A phenylalanine on an exposed strand edge, its backbone free to pair with a partner, marks our site on an AA1-like domain-containing protein from Herpotrichiellaceae. Every structure and binding outcome here is computed; nothing has been measured.

The target: MAAAAADLAADAVQAGVSLFGAIFNSGADKDYRSAWTQVQIGDMSSKNPGKNVMCVFTKHDASGLVNSTMTIRECTCPNSGSVLTYSCYVFDSGPFVLQGDGGYLNWCFAGNFTRNGGNVTFNPLS

The starting minibinder, 63 residues long: EEWLEVEIISKKGSMFFIISKENLEKMVKILQKKVNSGELDPITLKIKFPDSNEYFYIPLKKQ

The binder's second strand pairs with that edge, Phe16 bonding to target Phe109 and Ser14 to target Gly111, while its first helix lies against the target's helices. Each design mutates the best so far, called the working design. Residues belong to the binder unless marked as the target's.

Problem: Is p.Met15Ser + p.Ile18Gln + p.Lys26Tyr a predicted improvement or a regression in binding?

Solution: Neither; it performs on par, so the start remains the working design. Ser15 gives up methionine's packing against target Gln38 and Ile41 but bonds to the backbone of target Ala12. Gln18 adds hydrogen bonds to a target loop, and position 26 shifts from target Leu19 to Ala22. Gains and losses may cancel.

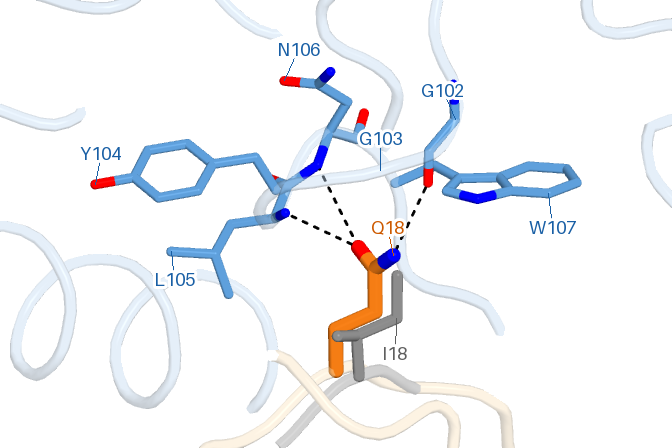
The mutation p.Ile18Gln, old side chain gray and new orange, with target Gly102 through Trp107 in blue. Throughout, dashed lines are the polar contacts of just the one model drawn; the text counts only contacts that most of the models share.

Problem: Assuming p.Met15His + p.Phe16Gly + p.Asn23Phe were built, would it beat the working design?

Solution: Probably not; it is predicted to fall far short, with no reliable placement on the target. Glycine removes the ring that lies against target Trp107, Phe109, Phe113 and Arg115, and Phe23 cannot reproduce asparagine's hydrogen bond to target Asp31. Either could matter, as could the more polar His15.

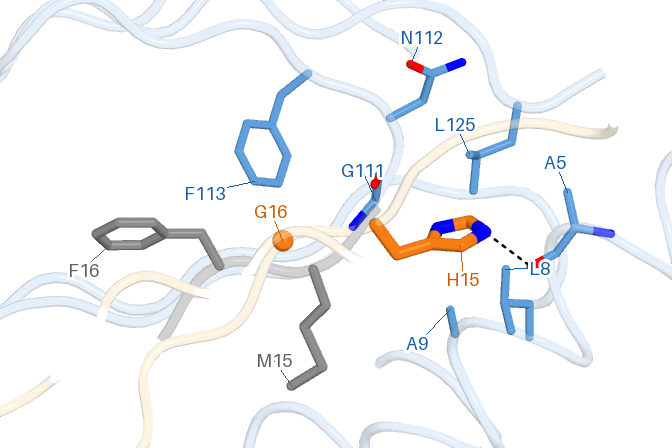
The mutations p.Met15His + p.Phe16Gly, with target Leu8, Gly111 and Phe113.

Problem: If p.Phe16Arg + p.Phe17Met + p.Asn23His were made, would it lose grip?

Solution: Yes, its predicted grip loosens greatly, and no trustworthy complex emerges. Arg16 would bring positive charge to an aromatic patch beside target Arg115, a plausible mismatch. However, the residues meeting target Gln38 and Asp31 change too.

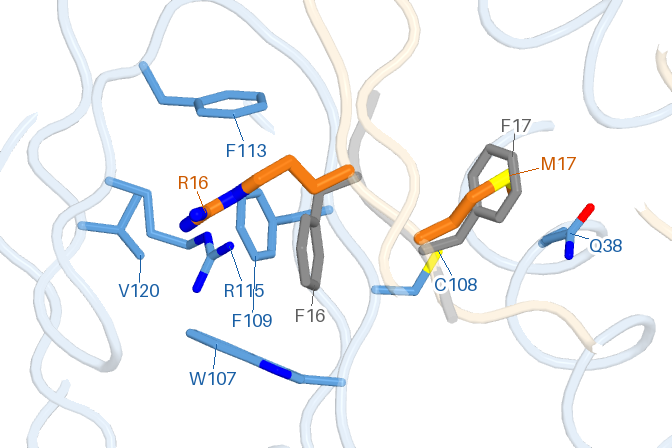
The mutations p.Phe16Arg + p.Phe17Met, laid onto the earlier design's pose, with target Gln38, Phe109 and Arg115.

Problem: Is predicted binding diminished by p.Ile8Val + p.Ile18Glu + p.Ser20Tyr?

Solution: Yes, severely. Val8 settles against target Ala12, Tyr20 against target Lys30 and Asp31, and Glu18 bonds to the backbone of target Tyr104. Yet position 18 loses its backbone hydrogen bond to target Ser34, suggesting that the strand sits less well despite the new contacts.

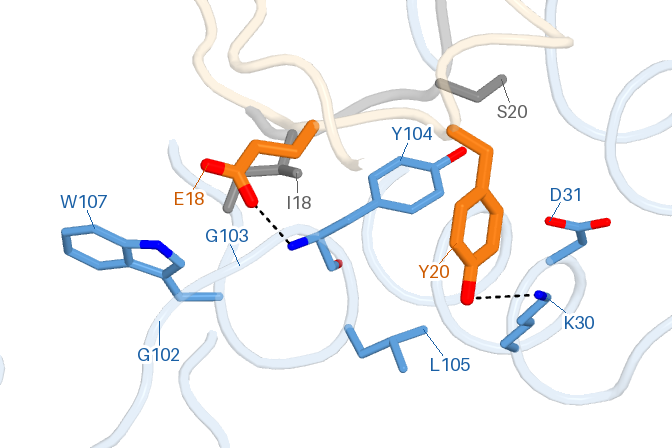
The mutations p.Ile18Glu + p.Ser20Tyr, with target Lys30, Asp31 and Tyr104.

Problem: What is p.Ile18Pro likely to do to binding?

Solution: Likely diminish it. Proline touches target Gly103, Tyr104 and Trp107, but the backbone bond to target Ser34 disappears, as does Trp3's packing. Proline lacks an amide hydrogen and fits strands poorly, which may explain the disturbance.

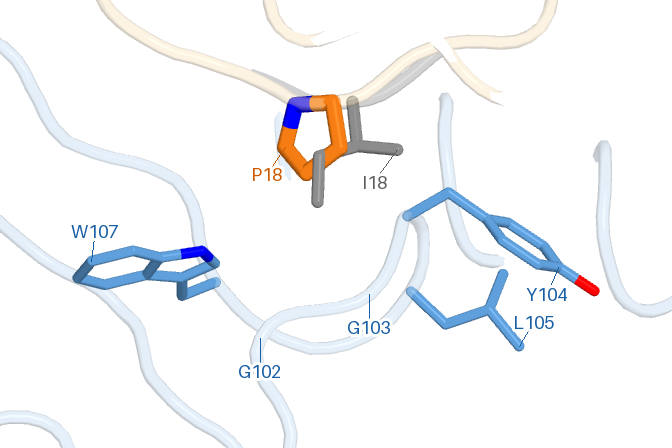
The mutation p.Ile18Pro, with target Gly103, Tyr104 and Trp107.

Problem: Would p.Met27Gln bind more weakly than the working design, or more strongly?

Solution: More strongly, the prediction says, and it becomes the working design. Methionine on the first helix only grazes the target, whereas glutamine rests against target Leu19 and hydrogen-bonds to target Gln38. Giving that amide a polar partner plausibly supplies the gain.

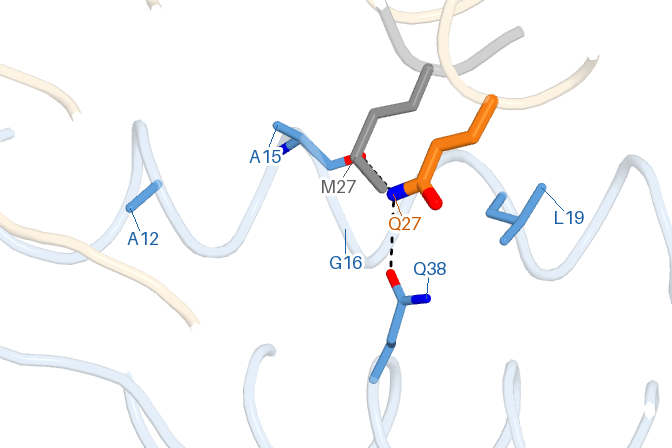
The mutation p.Met27Gln, with target Leu19 and Gln38.

Problem: For binding, is p.Ile30Phe an improvement or a regression?

Solution: Neither; it is predicted to be about level and is not kept. Isoleucine on the first helix skims target Ser18 and Leu19, while the ring reaches target Gln14 and Ala15. Neighbouring Gln27 and Leu31 lose packing, so the extra bulk seems merely to trade contacts.

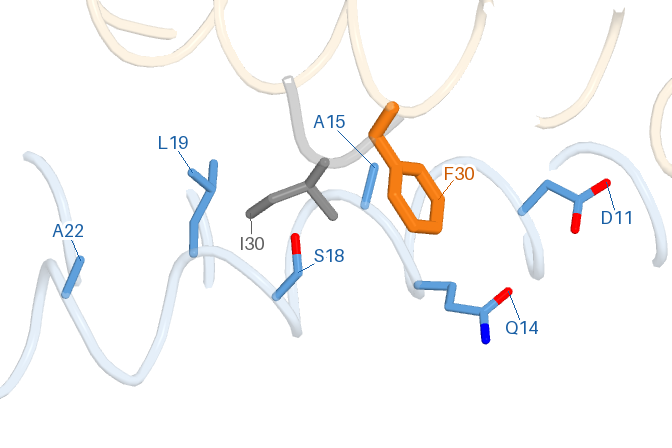
The mutation p.Ile30Phe, with target Gln14, Ala15 and Leu19.

Problem: Once built, would p.Ser14Trp + p.Met15Lys + p.Phe16Met outdo the working design?

Solution: Probably not; its predicted binding is far poorer, and its placement is uncertain. All these mutations fall in the paired strand. Lysine would put charge in the largely nonpolar pocket around target Ala12, Ile41 and Ala110, and position 16 loses its ring, but their effects cannot be separated from that of bulky Trp14.

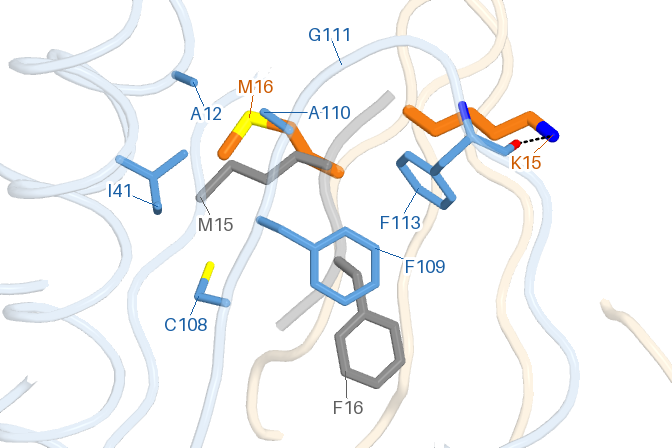
The mutations p.Met15Lys + p.Phe16Met, with target Ile41, Phe109 and Ala110.

Problem: Would p.Glu1Asn + p.Phe17Gln + p.Asn23Glu loosen the binder's hold?

Solution: Yes, the modelled hold weakens sharply. Asn1 removes a negative charge near target Asp31, but Glu23 puts one where asparagine offers that residue a hydrogen bond. Repulsion is a reasonable suspect, although position 17 also exchanges packing for a hydrogen bond at target Gln38.

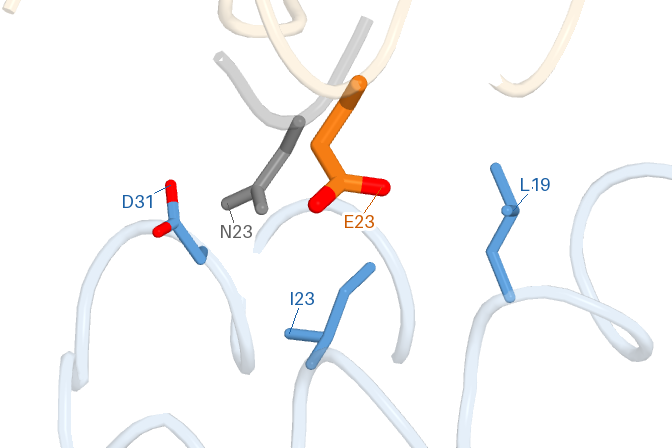
The mutation p.Asn23Glu, with target Leu19, Ile23 and Asp31.

Problem: Does p.Glu5Trp + p.Ile8Val + p.Lys26Leu diminish expected binding?

Solution: Yes, it does. Trp5, on the first strand, lies against target Gly103 and Arg115 but forfeits glutamate's salt bridge to that arginine. Val8 makes no lasting contact, and Leu26 meets target Ala22. The added packing apparently fails to replace the charge pair.

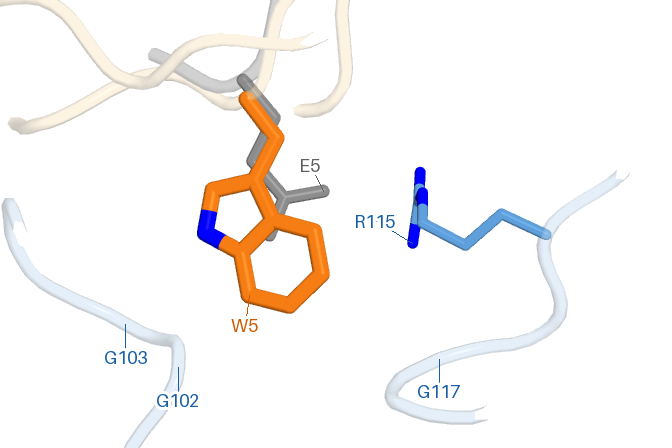
The mutation p.Glu5Trp, with target Gly103 and Arg115.

Problem: What should we expect of p.Gln27Glu + p.Glu39Asp + p.Asp41Pro?

Solution: Weaker predicted binding. Glu27 still touches target Leu19 but loses the hydrogen bond to target Gln38, a possible cause. In the loop, Asp39 stays marginal, and Pro41 gains contact with target Asp11 without rescuing the design.

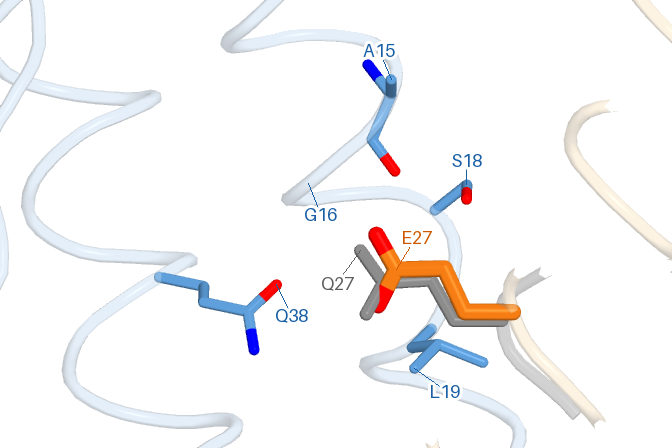
The mutation p.Gln27Glu, with target Leu19 and Gln38.

Problem: Would binding be weaker or stronger with p.Met15Phe + p.Ile18Glu + p.Ile30Phe?

Solution: Stronger, by prediction, and all three are carried forward. Phe15 keeps methionine's contacts and adds target Leu8, Ala9 and Cys108, apparently filling the pocket better. Glu18 bonds to the backbone of target Leu105 and Asn106, this time preserving the bond to target Ser34. Phe30 covers target Gly16, Ser18 and Leu19. No single mutation can claim the credit.

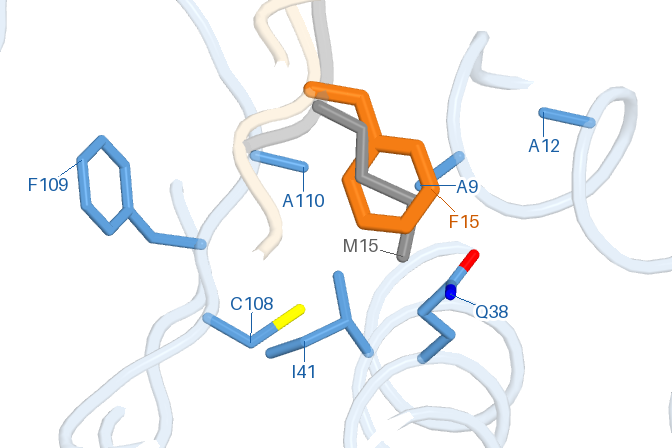
The mutation p.Met15Phe, with target Ala9, Ala12, Ile41 and Cys108.

Problem: Is p.Leu24Phe a step forward or back for predicted binding?

Solution: A step back. Neither side chain at this helix position steadily touches the target. Glu18 loses its bond to target Asn106, but the contacts do not really explain the result.

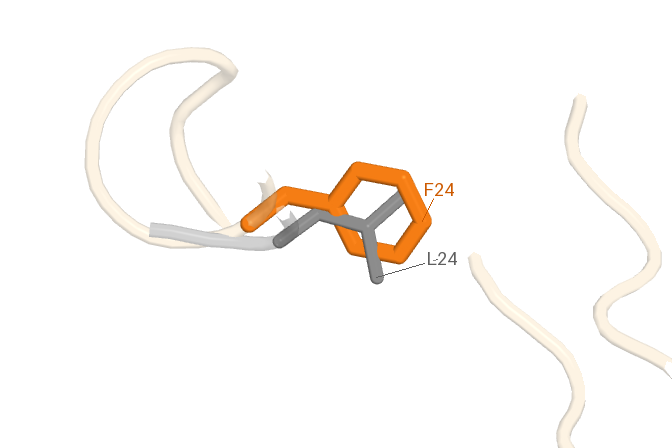
The mutation p.Leu24Phe, with no target residue near enough to draw.

Problem: If built, would p.Trp3Tyr + p.Phe15Leu + p.Phe30Leu surpass the working design?

Solution: Probably not; it is computed to fall short. Leu15 retains only target Ala110 from the pocket, suggesting that it fills the space poorly. Meanwhile, Tyr3 trades packing at target Ser34 for a hydrogen bond to target Asp31, and Leu30 loses target Gly16, so the cost may be shared.

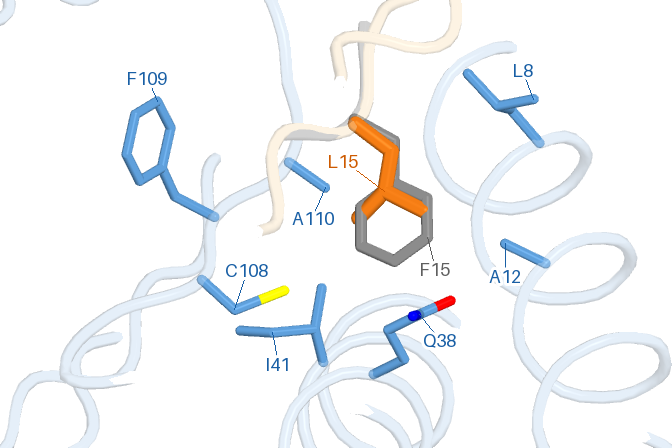
The mutation p.Phe15Leu, with target Ala12, Ile41 and Ala110.

Problem: Would the binder lose grip with p.Gln27Met?

Solution: Yes, its predicted grip loosens greatly. Methionine touches target Leu19 but surrenders glutamine's packing against target Phe20 and its hydrogen bond to target Gln38. This supports a role for that bond in the present setting.

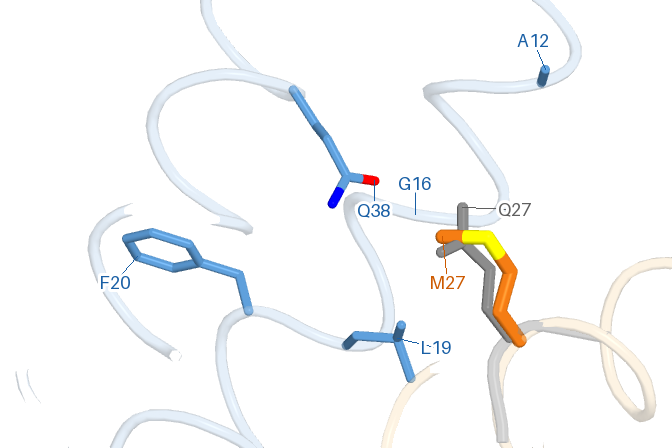
The mutation p.Gln27Met, with target Leu19, Phe20 and Gln38.

Problem: Is modelled binding diminished by p.Gln27Met + p.Pro50Ile + p.Asn53Ser?

Solution: No; it is enhanced, and this becomes the working design. Met27 again lacks the bond to target Gln38, but Ile50 rests against target Tyr104, which proline only brushes. Ser53 makes no steady contact, while Ser20 and Tyr55 gain hydrogen bonds to target Asp31 and Arg115, respectively. Since p.Gln27Met alone hurts, the loop mutations together appear to outweigh it, perhaps by letting the loop resettle.

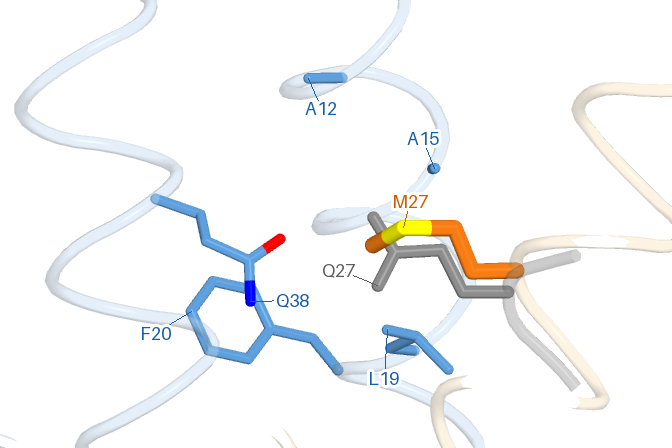
The mutation p.Gln27Met, with target Ala15, Leu19 and Gln38.

That design is the best overall, with a confidently modelled interface and far better predicted binding than the start. It carries p.Met15Phe + p.Ile18Glu + p.Ile30Phe + p.Pro50Ile + p.Asn53Ser.

Its sequence: EEWLEVEIISKKGSFFFEISKENLEKMVKFLQKKVNSGELDPITLKIKFIDSSEYFYIPLKKQ

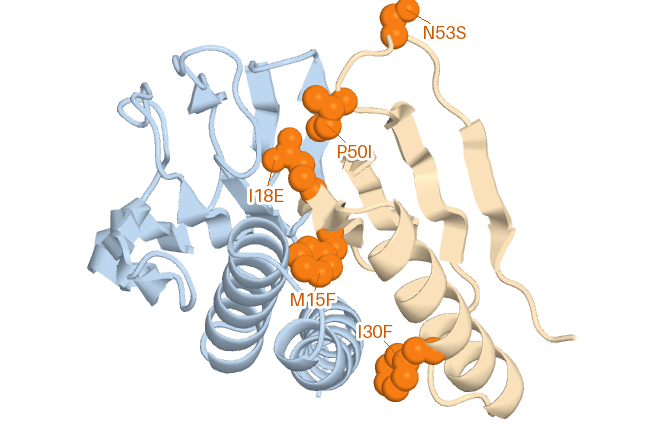
The final complex, target pale blue and binder pale orange, with side chains that differ from the start as orange spheres.

What, then, does this target want? The predictions favor a strand paired through Ser14 and Phe16, with a large hydrophobic side chain at 15 and an aromatic ring at 16. Position 18 accommodates isoleucine, glutamine or glutamate in designs that preserve its backbone bond to target Ser34.

Around that core, they favor Trp3 against target Leu105, an acid at 5 facing target Arg115, and a neutral hydrogen-bond donor at 23 facing target Asp31. The best design also offers nonpolar packing at 30 and 50. Glutamine beats methionine at 27 when compared alone, though it is untested alongside the new loop. The predictions disfavor proline at 18 and phenylalanine at 24 and, less certainly because other mutations accompany them, positive charge at 15 or 16 and negative charge at 23 or 27.